# Designing a minibinder against a DUF4279 protein

The target is a DUF4279 domain-containing protein from Pseudomonadaceae.

Target sequence: MTSTVLVRLIVDTDSEKDMPATEVAAAVSRDFYHPEILDELIREVFNSALEKRYVAQISGLKKLKPEVGVSIRSDEGIRPSFHLSWETLCLISEAGAELDFDPYVF

Starting binder: MELVIRYRGRRFRVVLSLDERDGLVDVVIFDYNNPGRPLVEEVVPESELERSRLVRLVEEAYEAYLAQ

Structure prediction before any mutation:
Amino acid sequence: MTSTVLVRLIVDTDSEKDMPATEVAAAVSRDFYHPEILDELIREVFNSALEKRYVAQISGLKKLKPEVGVSIRSDEGIRPSFHLSWETLCLISEAGAELDFDPYVF
Amino acid sequence: MELVIRYRGRRFRVVLSLDERDGLVDVVIFDYNNPGRPLVEEVVPESELERSRLVRLVEEAYEAYLAQ
Repeated sequence: MTSTVLVRLIVDTDSEKDMPATEVAAAVSRDFYHPEILDELIREVFNSALEKRYVAQISGLKKLKPEVGVSIRSDEGIRPSFHLSWETLCLISEAGAELDFDPYVF
Repeated sequence: MELVIRYRGRRFRVVLSLDERDGLVDVVIFDYNNPGRPLVEEVVPESELERSRLVRLVEEAYEAYLAQ
């Protein structure tokens, strides 16, 4: 029995006045989870958004109302630990992203 | 620095102030919709914050929100 983790960067690409559009700008997952992996996965989704040219720099993400969603699937009754470095927290803050934890995703 | 953290459907504004001289972080957490009085005020070492203490402080804020 193994834990899995999914990290998504979700943006609101409201390119038209009358229709908001949300999309998953990037998503990464692993078939295993340990708390220290989150820093890597969060950096990967932000880097992917830059590579896909959603923005020229991380601070530009604020215009897209970004959300970082962290979902961990583990054995029933096991509460996962979350380790986020100061650098990762600063990155999320610079992006203007909401950080959402969902420890009970099924 | 400021973060918006969503936990169990509730938004919190989390204000973190690092003092690099002693490595301590002032953590102040507000209900996003009612920012007048903080739900959590604590000072923690940066290393503890990074190792799940932030999540536990958000959980504490959630419990304080429920108790209102």

Every structure and every effect on binding described here comes from computation rather than experiment.

## Trial 1: V25M

Problem: V25M would impair the binder's recognition of the target. True?

Solution: True, recognition is predicted to suffer. Binder Val25 rests against the target's Trp86, and methionine does too. But binder Leu18, Glu46 and Leu49 all lose touch with that tryptophan, suggesting that the longer side chain crowds its neighbours. A new hydrogen bond from binder Ser52 to target His83 does not compensate.

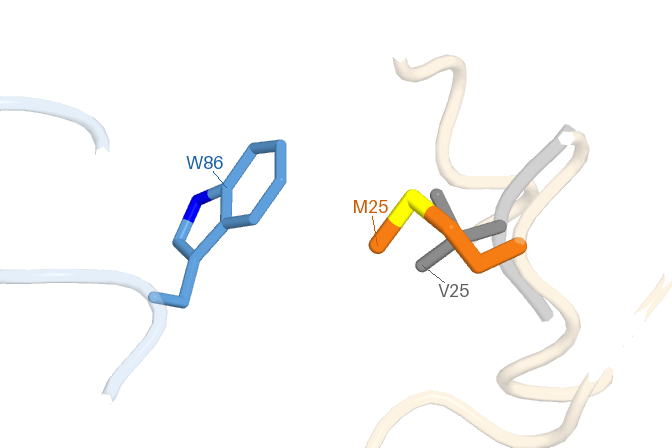
V25M beside target Trp86, with the old side chain in gray, the new one in orange and target residues in blue. Only one of the repeated predictions is pictured each time, with dashes for its possible hydrogen bonds; the text follows the consensus of the predictions, so the two can differ.

## Trial 2: M1R+E46Y

Problem: In which direction does M1R+E46Y shift affinity?

Solution: Downward; predicted affinity drops. Binder Met1 lies across Trp86, Leu89, Cys90 and Ser93 on a target helix, while arginine reaches only Trp86 and Cys90. Tyr46 touches Trp86 as glutamate did, and binder Glu50 loses contact with target Leu84. A charge may suit this largely nonpolar patch poorly, though either mutation could be responsible.

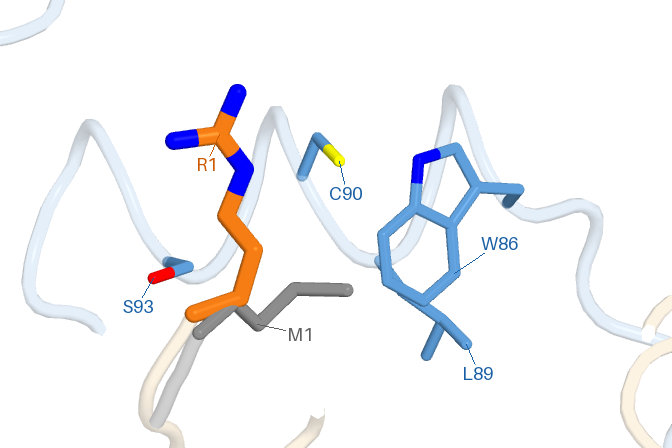
M1R with target Trp86, Leu89, Cys90 and Ser93.

## Trial 3: R6V

Problem: I'm considering ordering R6V. Does it bind better or worse than the parent sequence?

Solution: Neither; predicted binding is about the same. Binder Arg6 forms salt bridges with target Glu67, Glu98 and Asp100. Valine gives these up, but touches Glu98 and Asp100 and keeps the backbone hydrogen bonds to target Leu99 and Phe101. The pairing of binder and target strands seems to matter more here than the positive charge.

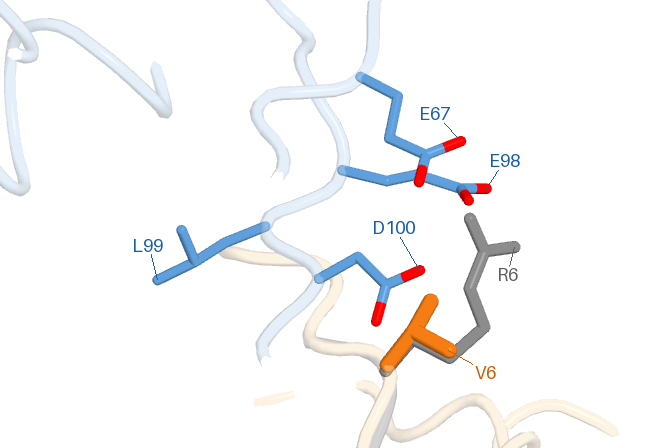
R6V with target Glu67, Glu98, Leu99 and Asp100.

## Trial 4: M1Y

Problem: How does M1Y affect the bound state?

Solution: The modelled complex is strongly destabilised. Tyrosine keeps methionine's contacts with target Trp86 and Cys90 but misses Leu89 and Ser93. Binder Leu3 also loses Leu89, while binder Glu46 and Leu49 lose Trp86. A rigid ring probably cannot follow the helix surface as flexible methionine does.

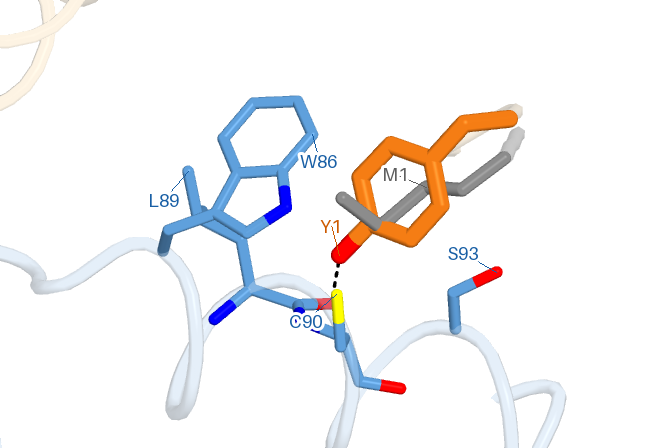
M1Y with target Trp86, Leu89, Cys90 and Ser93.

## Trial 5: E50D

Problem: E50D would weaken recognition of the target. True?

Solution: True, the prediction is weaker recognition. Glu50, on the binder's helix, lies along target Leu84, Ser85 and Trp86. It makes a backbone-to-backbone hydrogen bond with Leu84 and also bonds to the backbone of Trp86. Aspartate retains only the contact with Ser85. With the charge unchanged, its shorter reach is the likely cause.

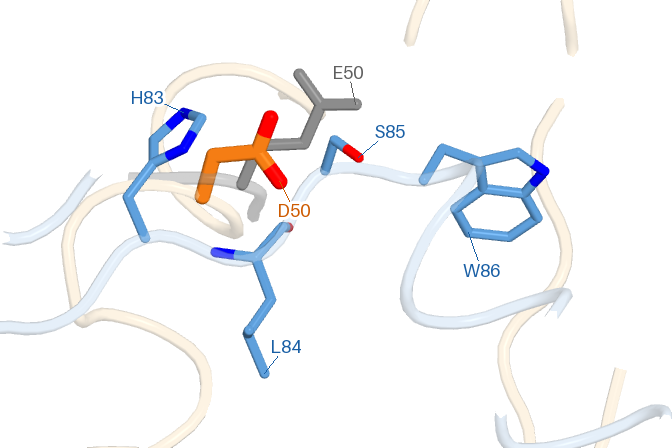
E50D with target His83, Leu84, Ser85 and Trp86.

## Trial 6: E50N+R51L

Problem: Which way does affinity move with E50N+R51L?

Solution: Sharply downward, in the prediction. Binder Asn50 loses glutamate's hydrogen bonds and only grazes target Phe82 and His83. Leu51 trades arginine's contact with His83 for target Phe82, Leu84 and Phe101. Meanwhile, binder Glu46 loses target Trp86, and binder Leu54 loses target Leu89. The binder's helix may have shifted, and the new hydrophobic contacts do not rescue the pair.

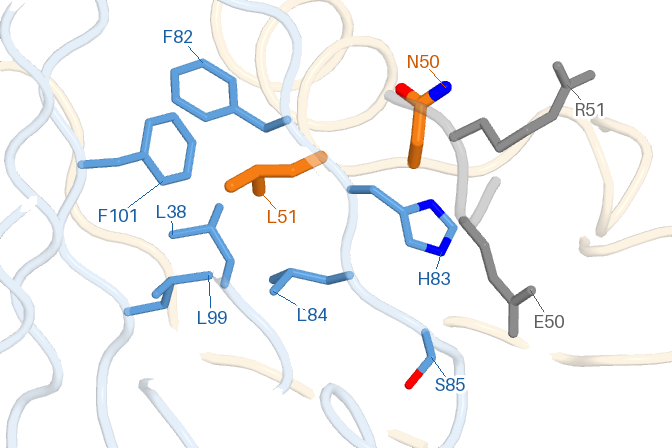
E50N+R51L with target Leu38, Phe82, His83, Leu84, Ser85, Leu99 and Phe101.

## Trial 7: R11K+E50W

Problem: Would R11K+E50W bind better or worse than the parent sequence?

Solution: Worse; computed binding drops. Binder Lys11 preserves the salt bridge to target Glu98, though not arginine's snug fit against it. Trp50 keeps the backbone bond to target Leu84 and spreads onto His83 and Leu89, but lacks the hydrogen bond to the Trp86 backbone. Binder Glu46 also loses Trp86. Broader contact may be no substitute for that bond, although R11K could share the blame.

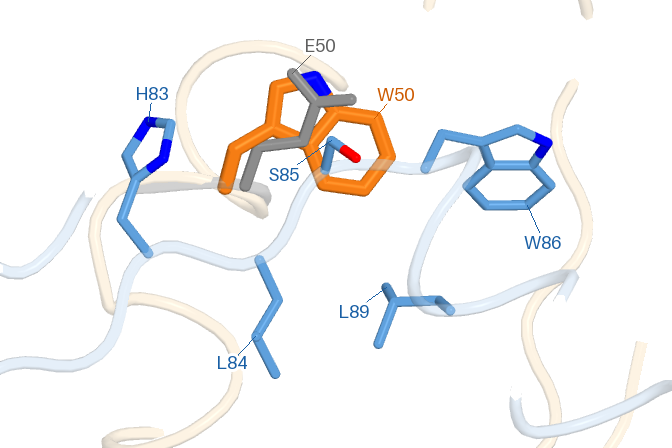
E50W with target His83, Leu84, Ser85, Trp86 and Leu89.

## Trial 8: L3F+R6D

Problem: What does L3F+R6D do to the bound state?

Solution: It is predicted to be greatly destabilised, and the binder can no longer be placed reliably. In the parent sequence, Leu3 nestles against target Leu89, Ile92 and Ser93, while Arg6 faces target Glu67, Glu98 and Asp100. Phenylalanine might be too bulky, and aspartate might be repelled, but there are no trustworthy new contacts to check.

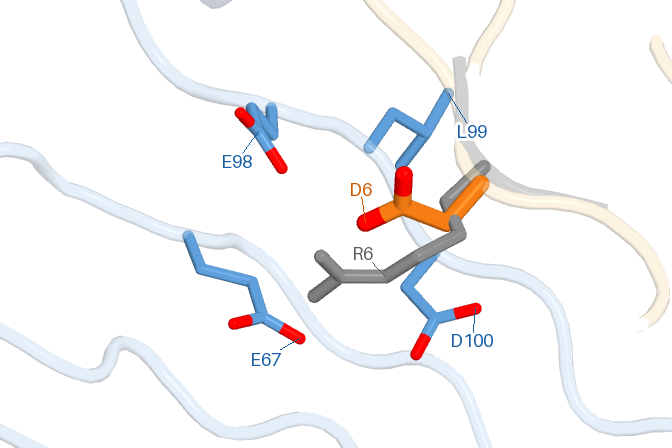
R6D laid onto the parent's pose, with target Glu67, Glu98, Leu99 and Asp100.

## Trial 9: L3H

Problem: L3H would impair recognition of the target. True?

Solution: True, predicted recognition is severely impaired. Again, no dependable binding arrangement emerges, so changing binder position 3 is enough by itself to unsettle the model. A polar ring is plausibly a poor replacement for leucine beside the target's nonpolar Leu89 and Ile92.

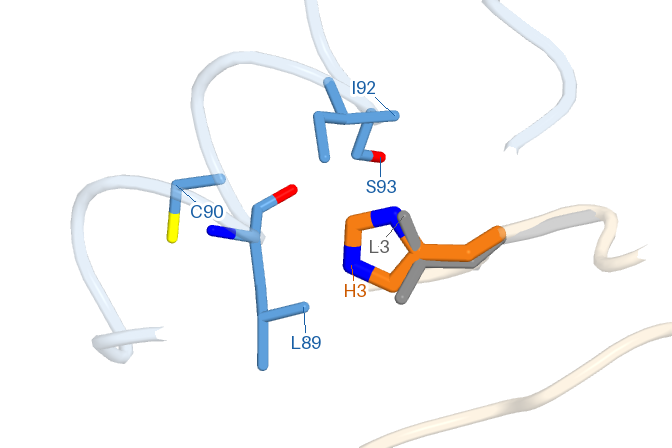
L3H laid onto the parent's pose, with target Leu89, Cys90, Ile92 and Ser93.

## Trial 10: E2M+R51A

Problem: In which direction does E2M+R51A shift affinity?

Solution: Downward; affinity is expected to fall. Binder position 2 hydrogen-bonds to target Ser93 through its backbone, and methionine preserves this. Binder Arg51 leans on target His83, whereas alanine only brushes His83 and Phe82. That lost support is a plausible cause, but neither mutation is tested alone.

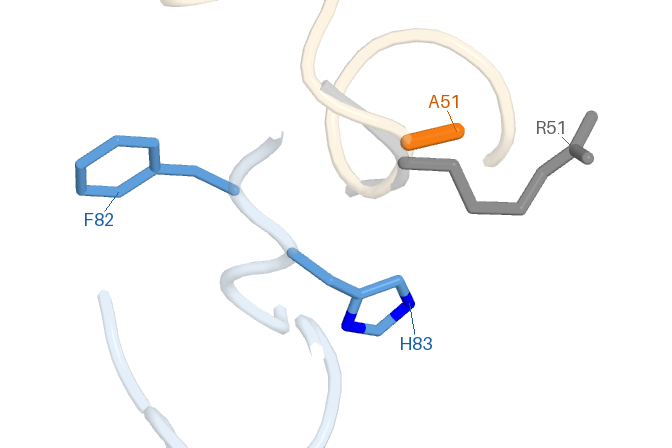
R51A with target Phe82 and His83.

## Trial 11: E46I

Problem: If I order E46I, should I expect better or worse binding?

Solution: Better; predicted binding improves, and this variant becomes the parent sequence. Both glutamate and isoleucine at binder position 46 touch target Trp86, so the contacts alone do not explain the gain. Isoleucine probably gives the indole ring a more compatible neighbour, joining binder Leu16, Leu18, Val25 and Leu49 in a hydrophobic cradle.

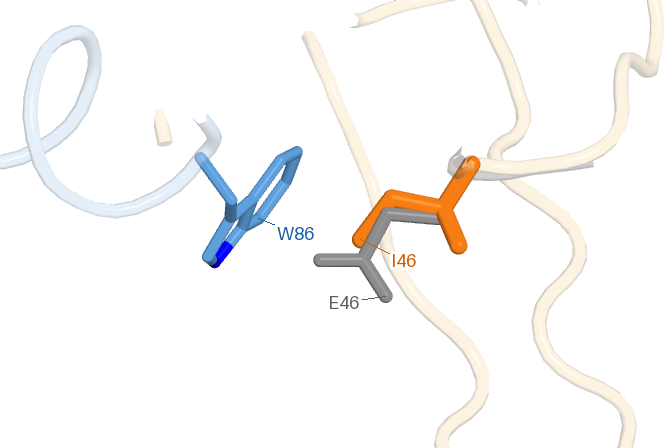
E46I beside target Trp86.

## Trial 12: E50G

Problem: How would you characterise the impact of E50G on the bound state?

Solution: The modelled complex is destabilised. Glycine keeps the backbone bond to target Leu84 and removes a negative charge near target Glu87. However, it loses glutamate's fit along Leu84, Ser85 and Trp86, and the hydrogen bond to the Trp86 backbone. These appear to outweigh any relief from repulsion, and glycine may also loosen the binder's helix.

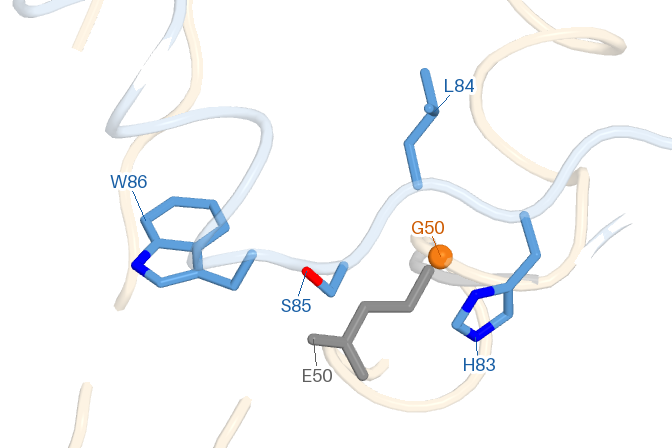
E50G with target His83, Leu84, Ser85 and Trp86.

## Trial 13: E59K

Problem: E59K would harm recognition of the target. True?

Solution: Not true; predicted recognition holds about steady. Binder Glu59 forms a salt bridge with target Arg79 in the starting model, but in the current parent it only skims that residue, as does lysine. Binder Leu54 gains a contact with target Phe101. Tolerance of a charge reversal suggests that the Arg79 pairing contributes little, and the parent keeps Glu59.

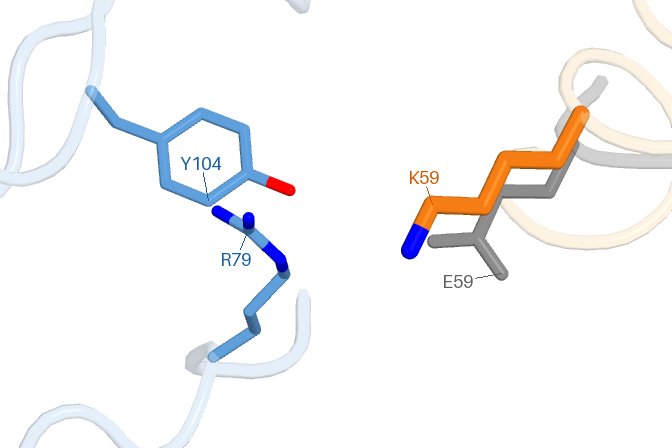
E59K with target Arg79 and Tyr104.

## Trial 14: L3V+V55A

Problem: Which way does L3V+V55A move affinity?

Solution: Upward; predicted affinity rises, and both mutations join E46I in the parent sequence. Binder Val3 only lightly meets target Leu89, Ile92 and Ser93, where leucine sat closely. Ala55 keeps target Phe82 but gives up Phe101. Binder Leu54 gains Phe82, while binder Ile5 loses Phe101 and Glu50 loses its close fit with target Leu84 and Trp86.

These mostly lost contacts do not explain the improvement. Smaller side chains may let the binder settle more comfortably, but neither mutation can be credited separately.

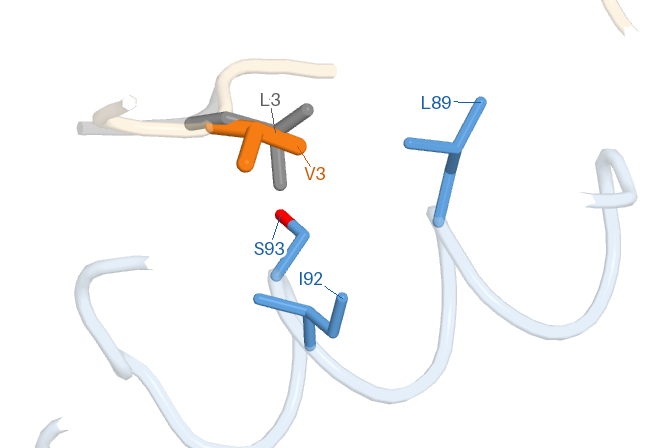
L3V with target Leu89, Ile92 and Ser93.

## Trial 15: V4I

Problem: Does V4I bind better or worse than the parent sequence?

Solution: Neither; computed binding is about the same, and the parent keeps Val4. Both side chains touch target Glu98, and the backbone hydrogen bond to target Leu99 persists. Binder Arg11 adds close contact with Glu98. Position 4 probably serves mainly to pair the strands, a job that suits either beta-branched residue.

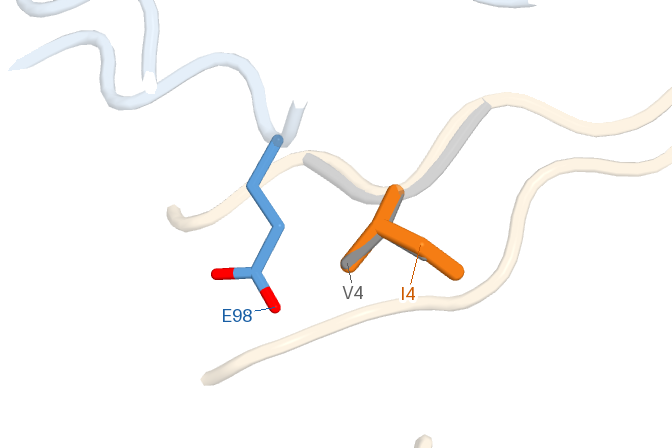
V4I beside target Glu98.

## Trial 16: M1Y

Problem: With L3V+E46I+V55A in place, how does M1Y affect the bound state?

Solution: It is strongly destabilised in the prediction. Tyrosine now reaches target Ser93 as well as Trp86 and Cys90, but still misses Leu89. Binder Leu16 picks up Leu89 and Glu50 regains close contact with Trp86, without making up the loss. Every replacement tried for Met1 loses Leu89, which points to the value of methionine's fit there.

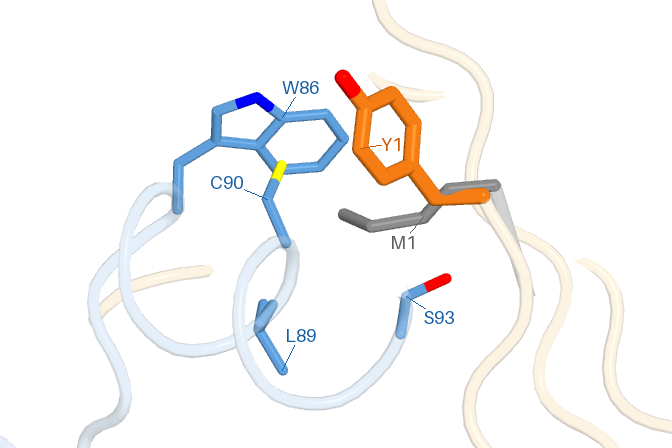
M1Y with target Trp86, Leu89, Cys90 and Ser93.

## Trial 17: R6E+L54I

Problem: R6E+L54I would impair recognition of the target. True?

Solution: True, predicted recognition falls steeply. Binder Glu6 maintains the strand pairing but loses the salt bridges to target Glu67 and Asp100, and puts a negative charge beside Asp100. Ile54 keeps target Phe82 but loses Leu89. New contacts from binder Arg8, Glu50 and Arg51 do not compensate. Since valine was tolerated at position 6, repulsion is a likelier cause than the missing salt bridges, though L54I may contribute too.

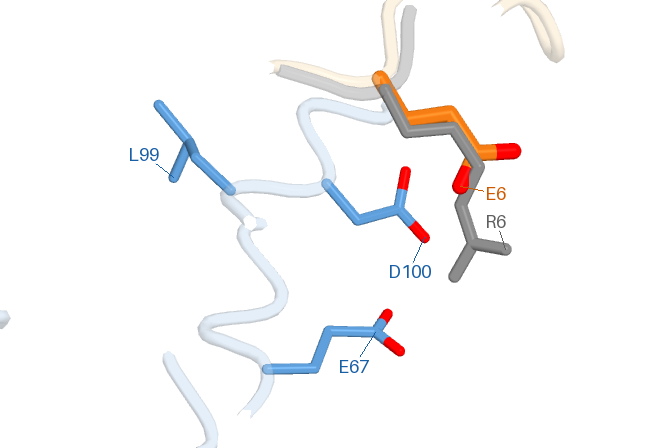
R6E with target Glu67, Leu99 and Asp100.

## The resulting design

The best design carries L3V+E46I+V55A. It is predicted to bind far better than the starting binder, with a confidently modelled interface.

Final binder: MEVVIRYRGRRFRVVLSLDERDGLVDVVIFDYNNPGRPLVEEVVPISELERSRLARLVEEAYEAYLAQ

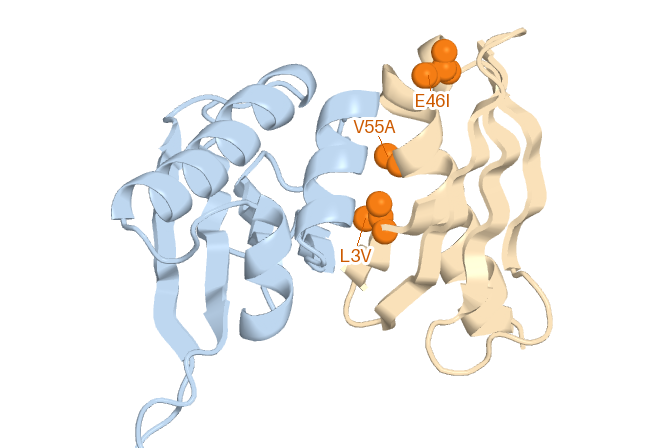
The final complex, with the target in pale blue, the binder in pale orange and the side chains that differ from the start as orange spheres.

## What this target wants

The predictions favor a hydrophobic cradle for target Trp86, built from binder Met1, Leu16, Leu18, Val25, Ile46 and Leu49. Flexible Met1 also reaches target Leu89. Isoleucine is preferred to glutamate at position 46, while tyrosine at 1 and methionine at 25 are best avoided.

They also favor a binder strand paired with target Leu99 and Phe101 through the backbone at positions 4 and 6. Position 4 accepts valine or isoleucine, and position 6 arginine or valine. Acidic residues at 6 and rings at 3 look risky, although only histidine at 3 was tested alone.

On the binder's helix, the models favor Glu50, whose hydrogen bond to the target's Trp86 backbone is lost with every replacement tried. Arg51 against target His83 and Leu54 against Phe82 and Leu89 seem worth keeping, on the weaker evidence of paired mutations, while the charge at 59 matters little. Finally, the predictions favor small, nonpolar Val3 and Ala55 together, even though they touch less of the target.